Side-chain changes in a minibinder against a STAS/SEC14 domain

The target is a STAS/SEC14 domain-containing protein from Planococcaceae.

Target sequence: MLVVEKERYNMAIYEAKQELHVQILGFIRDDVVDEYIADLTATTKRVSKNMYTLVVDATYQAPVPRKVSANLGATMMTYGTLGFKEILIIMPVSKIAYVQIRNGLEPYNFPGKLYDTLAEFEARQR

Starting binder sequence: MKEYKFTYEGIEADIEYDGGLWFIAFVDANGKALLAYEADVETEEEAKEDALRVAKEIIAERR

Computed backbone of the complex, before any changes:
Amino acid sequence: MLVVEKERYNMAIYEAKQELHVQILGFIRDDVVDEYIADLTATTKRVSKNMYTLVVDATYQAPVPRKVSANLGATMMTYGTLGFKEILIIMPVSKIAYVQIRNGLEPYNFPGKLYDTLAEFEARQR
Amino acid sequence: MKEYKFTYEGIEADIEYDGGLWFIAFVDANGKALLAYEADVETEEEAKEDALRVAKEIIAERR
């Protein structure tokens, strides 16, 4: 069930799979970050998050400016603080965005799993 | 969106123009992430030259 649909992101709850999906479209600019956090917080409250998997779908994430890239790893680490059972990341098709995420996370111990492609993510389904 | 890629001695350079900015990233022959940066350039030709310059530096450092 799609519960948030906006220009730069959408959020959907799949109750049968116990998954909360966040899809990034482009990137979350500074002027919409507060709205994004508010929508994610409200959507998270609709589920028993400790029973749910958070799926961050970055397939269509665009390359981000240097200022955003410098904090990308720290921003992604905040997903690990939300209390979900598991965190899964679908990596972007853009090679630049892909490398930005990989390098941004390198200094951290990110608790989620990264899938290099949507096909790889779908193949994990069990 | 403008995209260009080339291979230099086993590494792949990818160049994208998006939102008024030139982005460059490199992966090795196995697809392993090497580096990405925002190139401080004005034109496509400058972006390609900068990507080639950095590609040569990456190869030199791997020796």

All structures and outcomes come from computed models, not from measurement.

The E16->H mutant loses much of its predicted affinity relative to the starting binder, which serves as the template. On the binder's second strand, E16 lies against target P63 and I96 and hydrogen-bonds to target S94. With histidine there, the binder cannot be placed reliably, which suggests that this template depends on the glutamate's contacts.

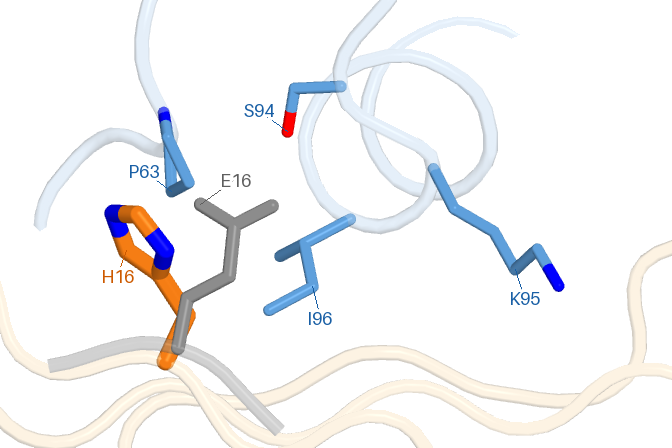
E16->H near target P63, S94, K95 and I96, with the old side chain in gray, the new one in orange and target residues in blue. Each close-up shows one of several predicted models, with close polar atoms joined by dashes; the text goes by what most predictions agree on, which may be fewer bonds.

In the D14->M + L21->M mutant, modelled recognition of the target is far poorer. Binder D14, on the second strand, rests against target K95, and binder L21, on the third, against target P65. The methionines remove a negative charge beside a lysine and a branched side chain beside a proline, but no dependable complex emerges to show which matters.

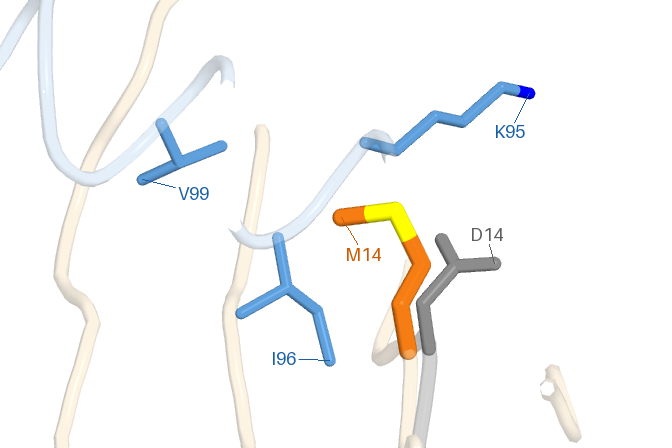
D14->M beside target K95, I96 and V99.

Of the template and the E12->Y mutant, the better predicted binder is the template, by a wide margin. Binder E12, on the second strand, only grazes target K95, yet the mutant has no well-defined binding mode. A lost charge attraction may contribute, but so light a contact does not explain the size of the effect.

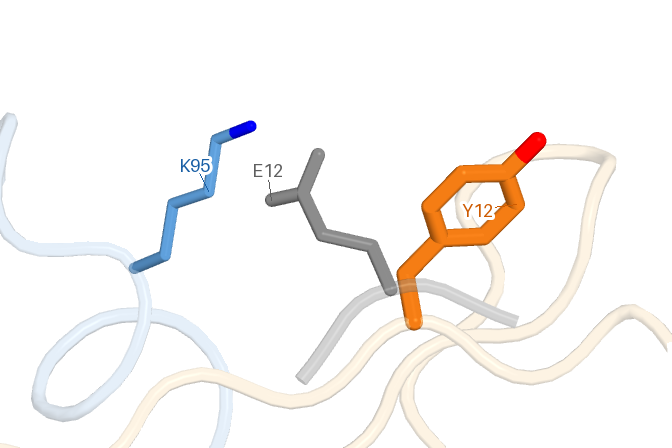
E12->Y beside target K95.

The model suggests that D18->P + F23->L + L34->K leaves affinity far lower than before. Binder F23, on the third strand, spans target P63, V64, P65 and I96, whereas binder D18 merely brushes target A62 and P63, and binder L34 target V99 and N103. The mutant's placement is uncertain. Losing the aromatic ring is one plausible cause, and distortion of the second strand by proline is another.

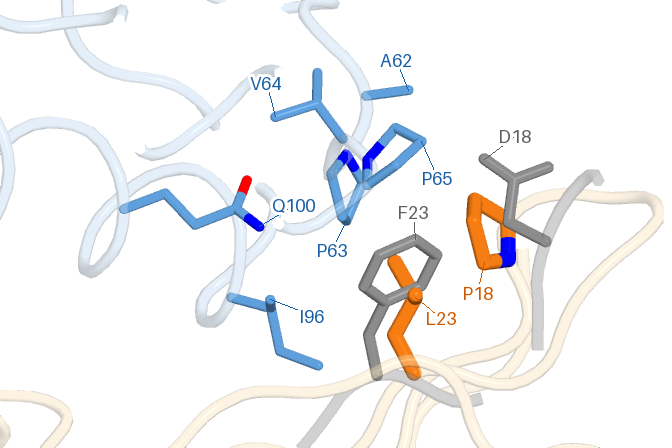
F23->L and D18->P with target A62, P63, V64, P65 and I96.

Once I15->V + L35->T is made, the binder is expected to grip the target much more loosely than the template does. Both strand residues are marginal to the interface, binder I15 near target I96 and binder L35 near target V99 and N103. These contacts hardly explain why no reliable complex forms; the smaller side chains may instead weaken the binder's own core.

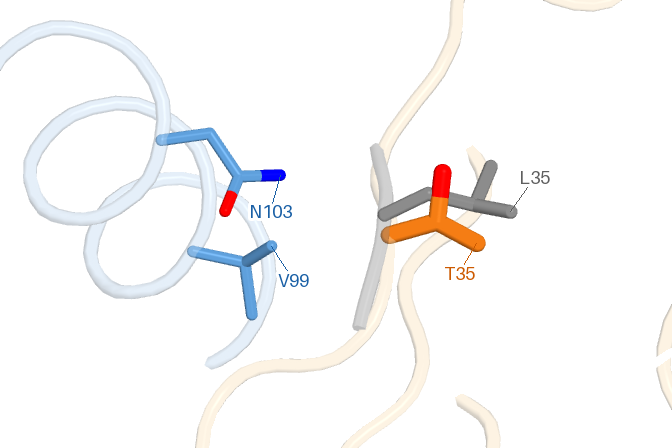
L35->T beside target V99 and N103.

The D14->G + I15->Y + A25->R mutant suffers a large loss of computed affinity and has no settled orientation. In the template, binder D14 meets target K95, binder I15 skims target I96, and binder A25, on the third strand, sits against target I96 and V99. A long, charged arginine probably suits that nonpolar patch poorly, although its effect is not separable from the others.

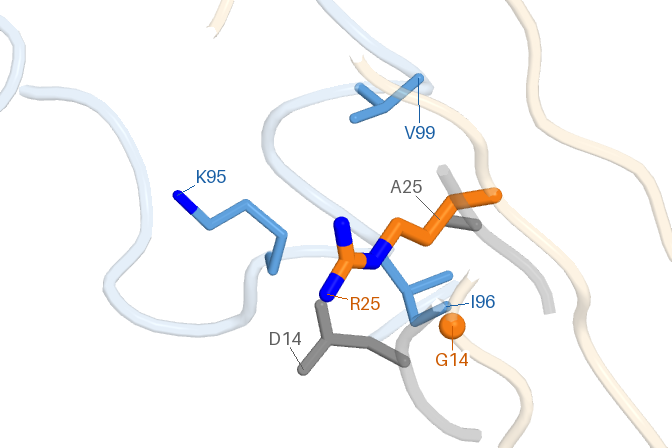
A25->R and D14->G with target K95, I96 and V99.

In the F26->Y mutant, predicted recognition of the target is intact. Either ring at this third-strand position leaves only a glancing contact with target V99, so the added hydroxyl appears to offer the interface nothing. The starting binder remains the template.

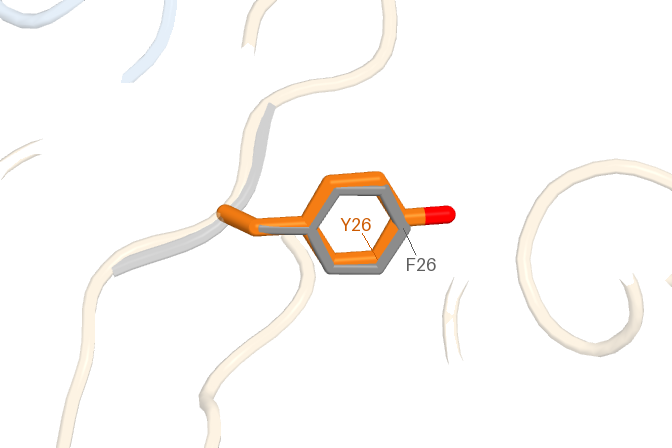
F26->Y, with no target residue close enough to be drawn.

Between the template and the D14->H mutant, the better binder in the model is the mutant. Histidine lies against target K95 just as aspartate does, so the contacts alone do not explain the gain. A negative charge is evidently unnecessary here, and the ring may offer a broader surface to the lysine's aliphatic stem. This mutant becomes the template.

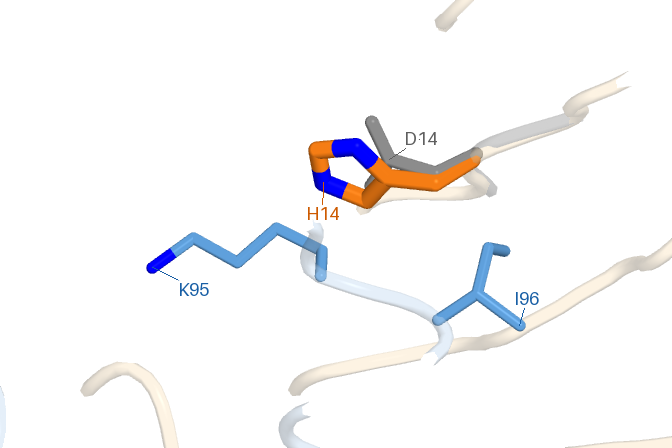
D14->H beside target K95 and I96.

The calculation indicates that A25->G leaves affinity far higher than before. Alanine presses on target I96 and V99, whereas glycine only just reaches I96, and binder H14 now gains a contact with that isoleucine. Removing the methyl group may let the binder's sheet settle more favorably against the target helix. The change is carried forward.

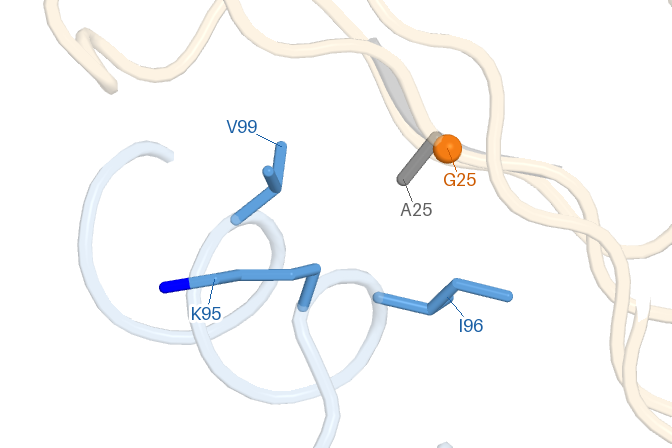
A25->G with target K95, I96 and V99.

With L21->K + F23->D + E38->L in place, the binder is predicted to hold the target far more loosely than the template does. Binder L21 and F23 cover nonpolar surface around target P65, while binder E38, on the fourth strand, leans on target R66 and hydrogen-bonds to its backbone. The changes reverse the polarity of all three positions, which plausibly explains why no trustworthy complex is found.

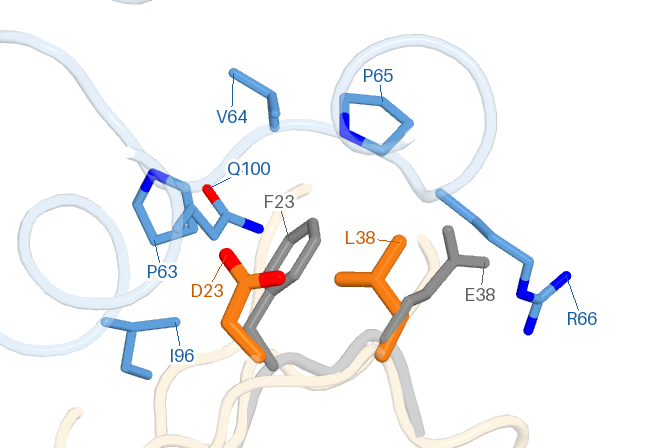
F23->D and E38->L, laid onto the template's pose, with target P63, V64, P65, R66 and I96.

The D18->L + F26->Y mutant gains predicted affinity. Binder D18 scarcely reaches target A62, but leucine lies against target F27 and P63. Binder F23 also gains contact with target F27, and the backbone of binder G19 hydrogen-bonds to target R29. Since F26->Y alone is neutral in the starting binder and still only grazes target V99, the likely source is leucine meeting a nonpolar patch. Both changes enter the template.

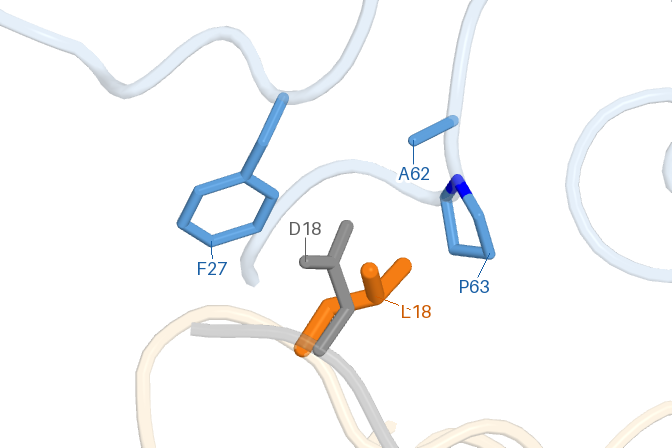
D18->L beside target F27, A62 and P63.

In the M1->S + E16->H + I59->A mutant, computed recognition of the target is better. Binder positions 1, at the terminus, and 59, in the helix, make no lasting target contact before or after. Binder H16 lacks the glutamate's hydrogen bond to target S94 and only brushes target P63 and I96, while binder L18 loses target P63. These losses do not explain the gain, and no single change can be credited. E16->H is very damaging alone in the starting binder, so its effect appears to depend on the surrounding sequence. All three changes are kept.

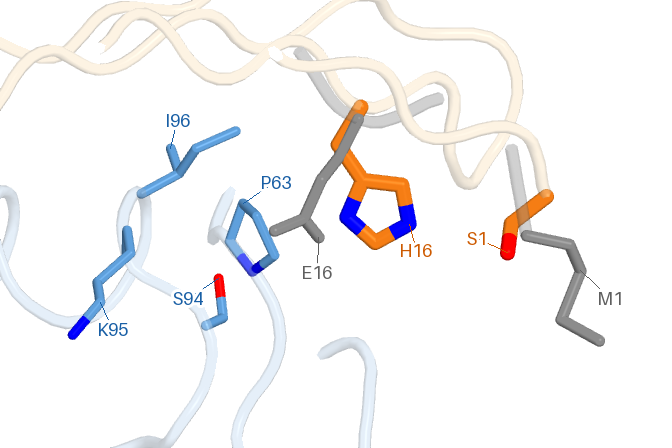
E16->H and M1->S, shown with target P63, S94, K95 and I96.

Of the template and the E49->A mutant, neither is predicted to be the better binder. Position 49 lies in the binder's helix and has no persistent target contact with either side chain, consistent with its charge being dispensable. The change is not retained.

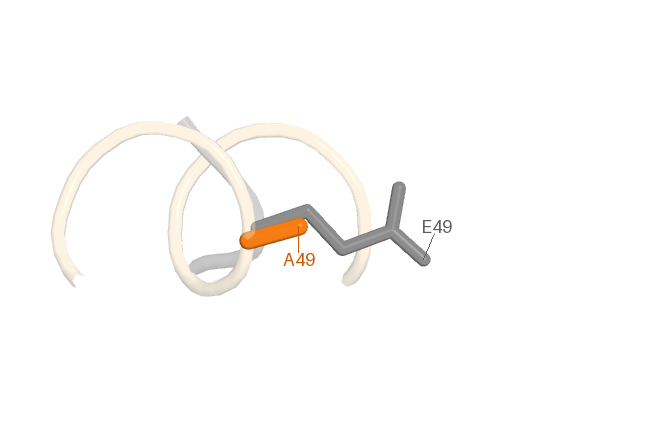
E49->A, with no target residue near enough to be shown.

The model suggests that H16->Q + D50->E leaves affinity about where it was. Binder Q16 makes a fuller contact with target P63 in place of histidine's light touches on P63 and I96, while binder position 50, in the helix, stays out of the interface. The closer contact brings no evident net benefit, and the template is unchanged.

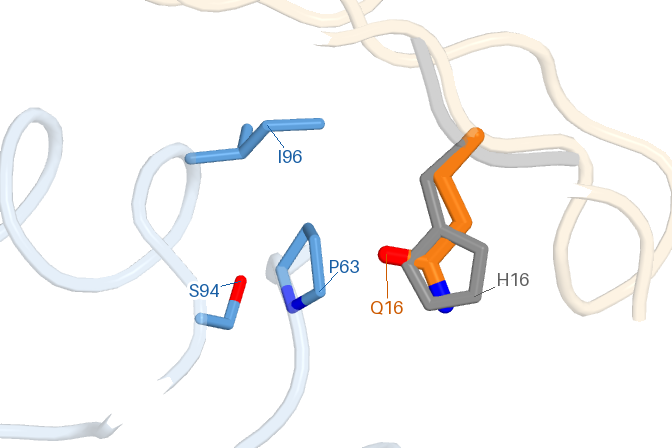
H16->Q beside target P63, S94 and I96.

Once F23->W is made, the binder is expected to grip far more loosely than the template does. Tryptophan keeps the contacts with target P63, V64, P65 and I96 but loses target F27. Binder L18 also parts from target F27, binder L21 from target P65, and binder G19 from its hydrogen bond to target R29. The larger ring seems to push its neighbors off the target.

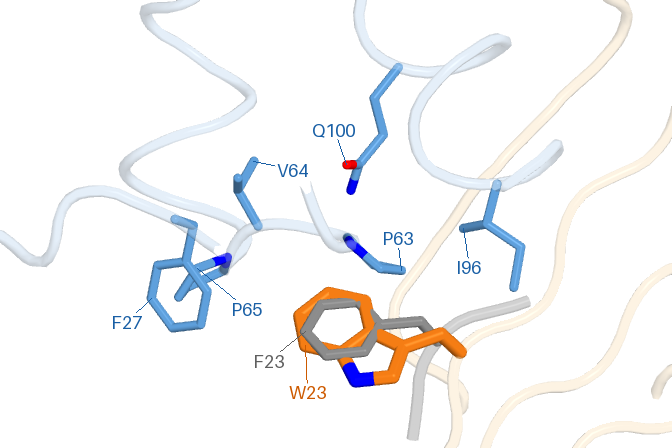
F23->W among target F27, P63, V64, P65 and I96.

The L18->F + F23->M mutant loses a great deal of modelled affinity. Binder F18 keeps target F27 and adds A62, but binder M23 retains only target P63 and I96, giving up F27, V64 and P65. The bond from binder G19 to target R29 also disappears. A flexible methionine probably covers this surface less well than a flat ring, though the extra bulk at position 18 may share the blame.

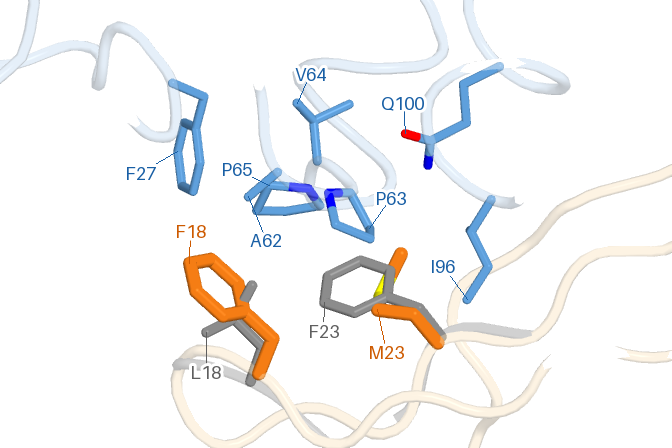
F23->M and L18->F with target F27, A62, P63, V64, P65 and I96.

In the H14->S + L18->Y mutant, predicted recognition of the target is far poorer. The short binder S14 keeps target I96 but loses K95. Binder Y18, like phenylalanine, meets target A62 as well as F27, and the bond from binder G19 to target R29 is again absent. An aromatic residue at 18 may displace the adjoining loop, but neither mutant tests this alone.

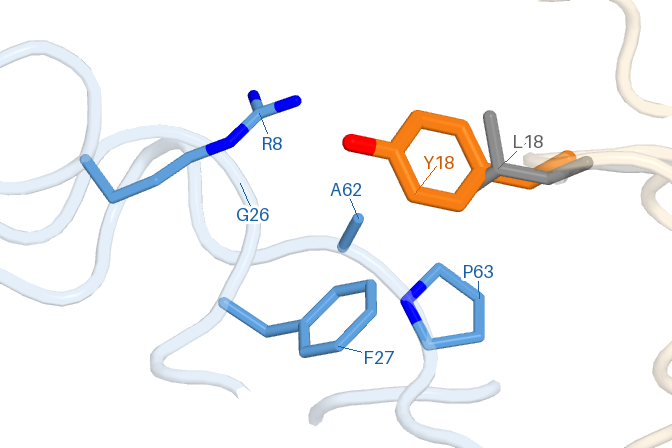
L18->Y with target R8, G26, F27, A62 and P63.

Between the template and the H14->E + V27->F + A33->L mutant, the template is by far the better predicted binder. Binder H14 rests on target K95 and I96, binder V27 on the third strand skims target V99, and binder A33, in a loop, fits against target V99 and R102. The mutant cannot be positioned with confidence. Larger side chains may crowd the target helix, and losing the histidine may add to the cost.

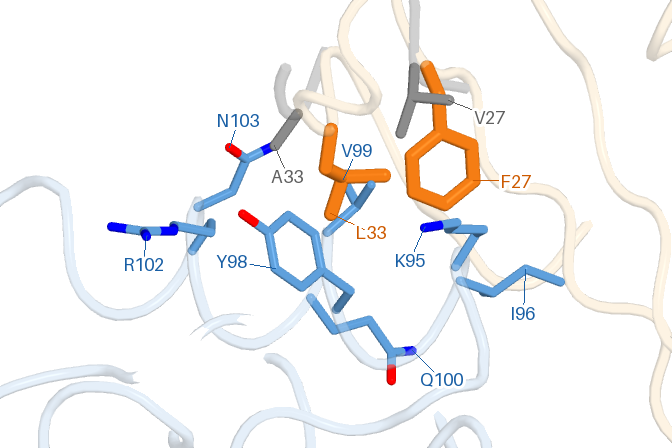
A33->L and V27->F, laid onto the template's pose, with target Y98, V99, R102 and N103.

The best design overall carries M1->S + D14->H + E16->H + D18->L + A25->G + F26->Y + I59->A. It is predicted to bind far better than the starting binder, through a confidently modelled interface.

Final binder sequence: SKEYKFTYEGIEAHIHYLGGLWFIGYVDANGKALLAYEADVETEEEAKEDALRVAKEIAAERR

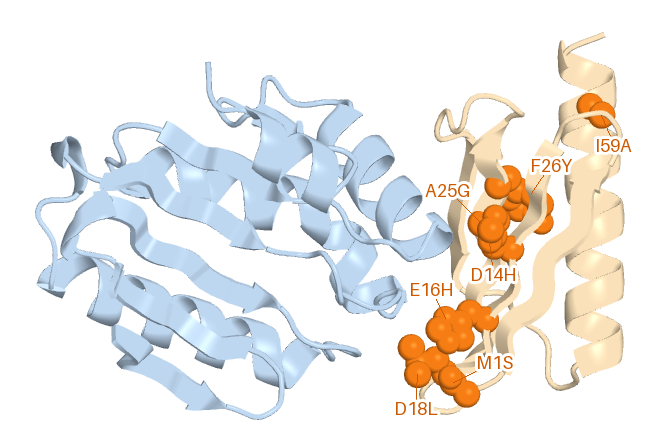
The final complex, with the target in pale blue, the binder in pale orange and side chains that differ from the start as orange spheres.

The predictions favor a binder whose sheet presents a closely fitted, mostly nonpolar face. At its center, phenylalanine at binder position 23 spans target F27, P63, V64, P65 and I96, flanked by leucine at 18 against target F27 and leucine at 21 against target P65. Opposite the target helix, they favor histidine at binder position 14, on target K95 and I96, and otherwise small residues: glycine at 25, and alanines at 33 and 36 against target V99. Hydrogen bonds complete the interface, from the backbones of binder G19 and L34 to target R29 and N103 respectively, and from binder E38 to target R66.

The predictions disfavor tryptophan at binder position 23 and, in the starting binder, tyrosine at 12. On the weaker evidence of combined changes, they also disfavor other replacements of F23, aromatic rings or proline at 18, and bulky side chains at 25, 27 and 33. Position 16 is best judged afresh in each template, since giving up its hydrogen bond appears costly in one setting and is tolerated in another.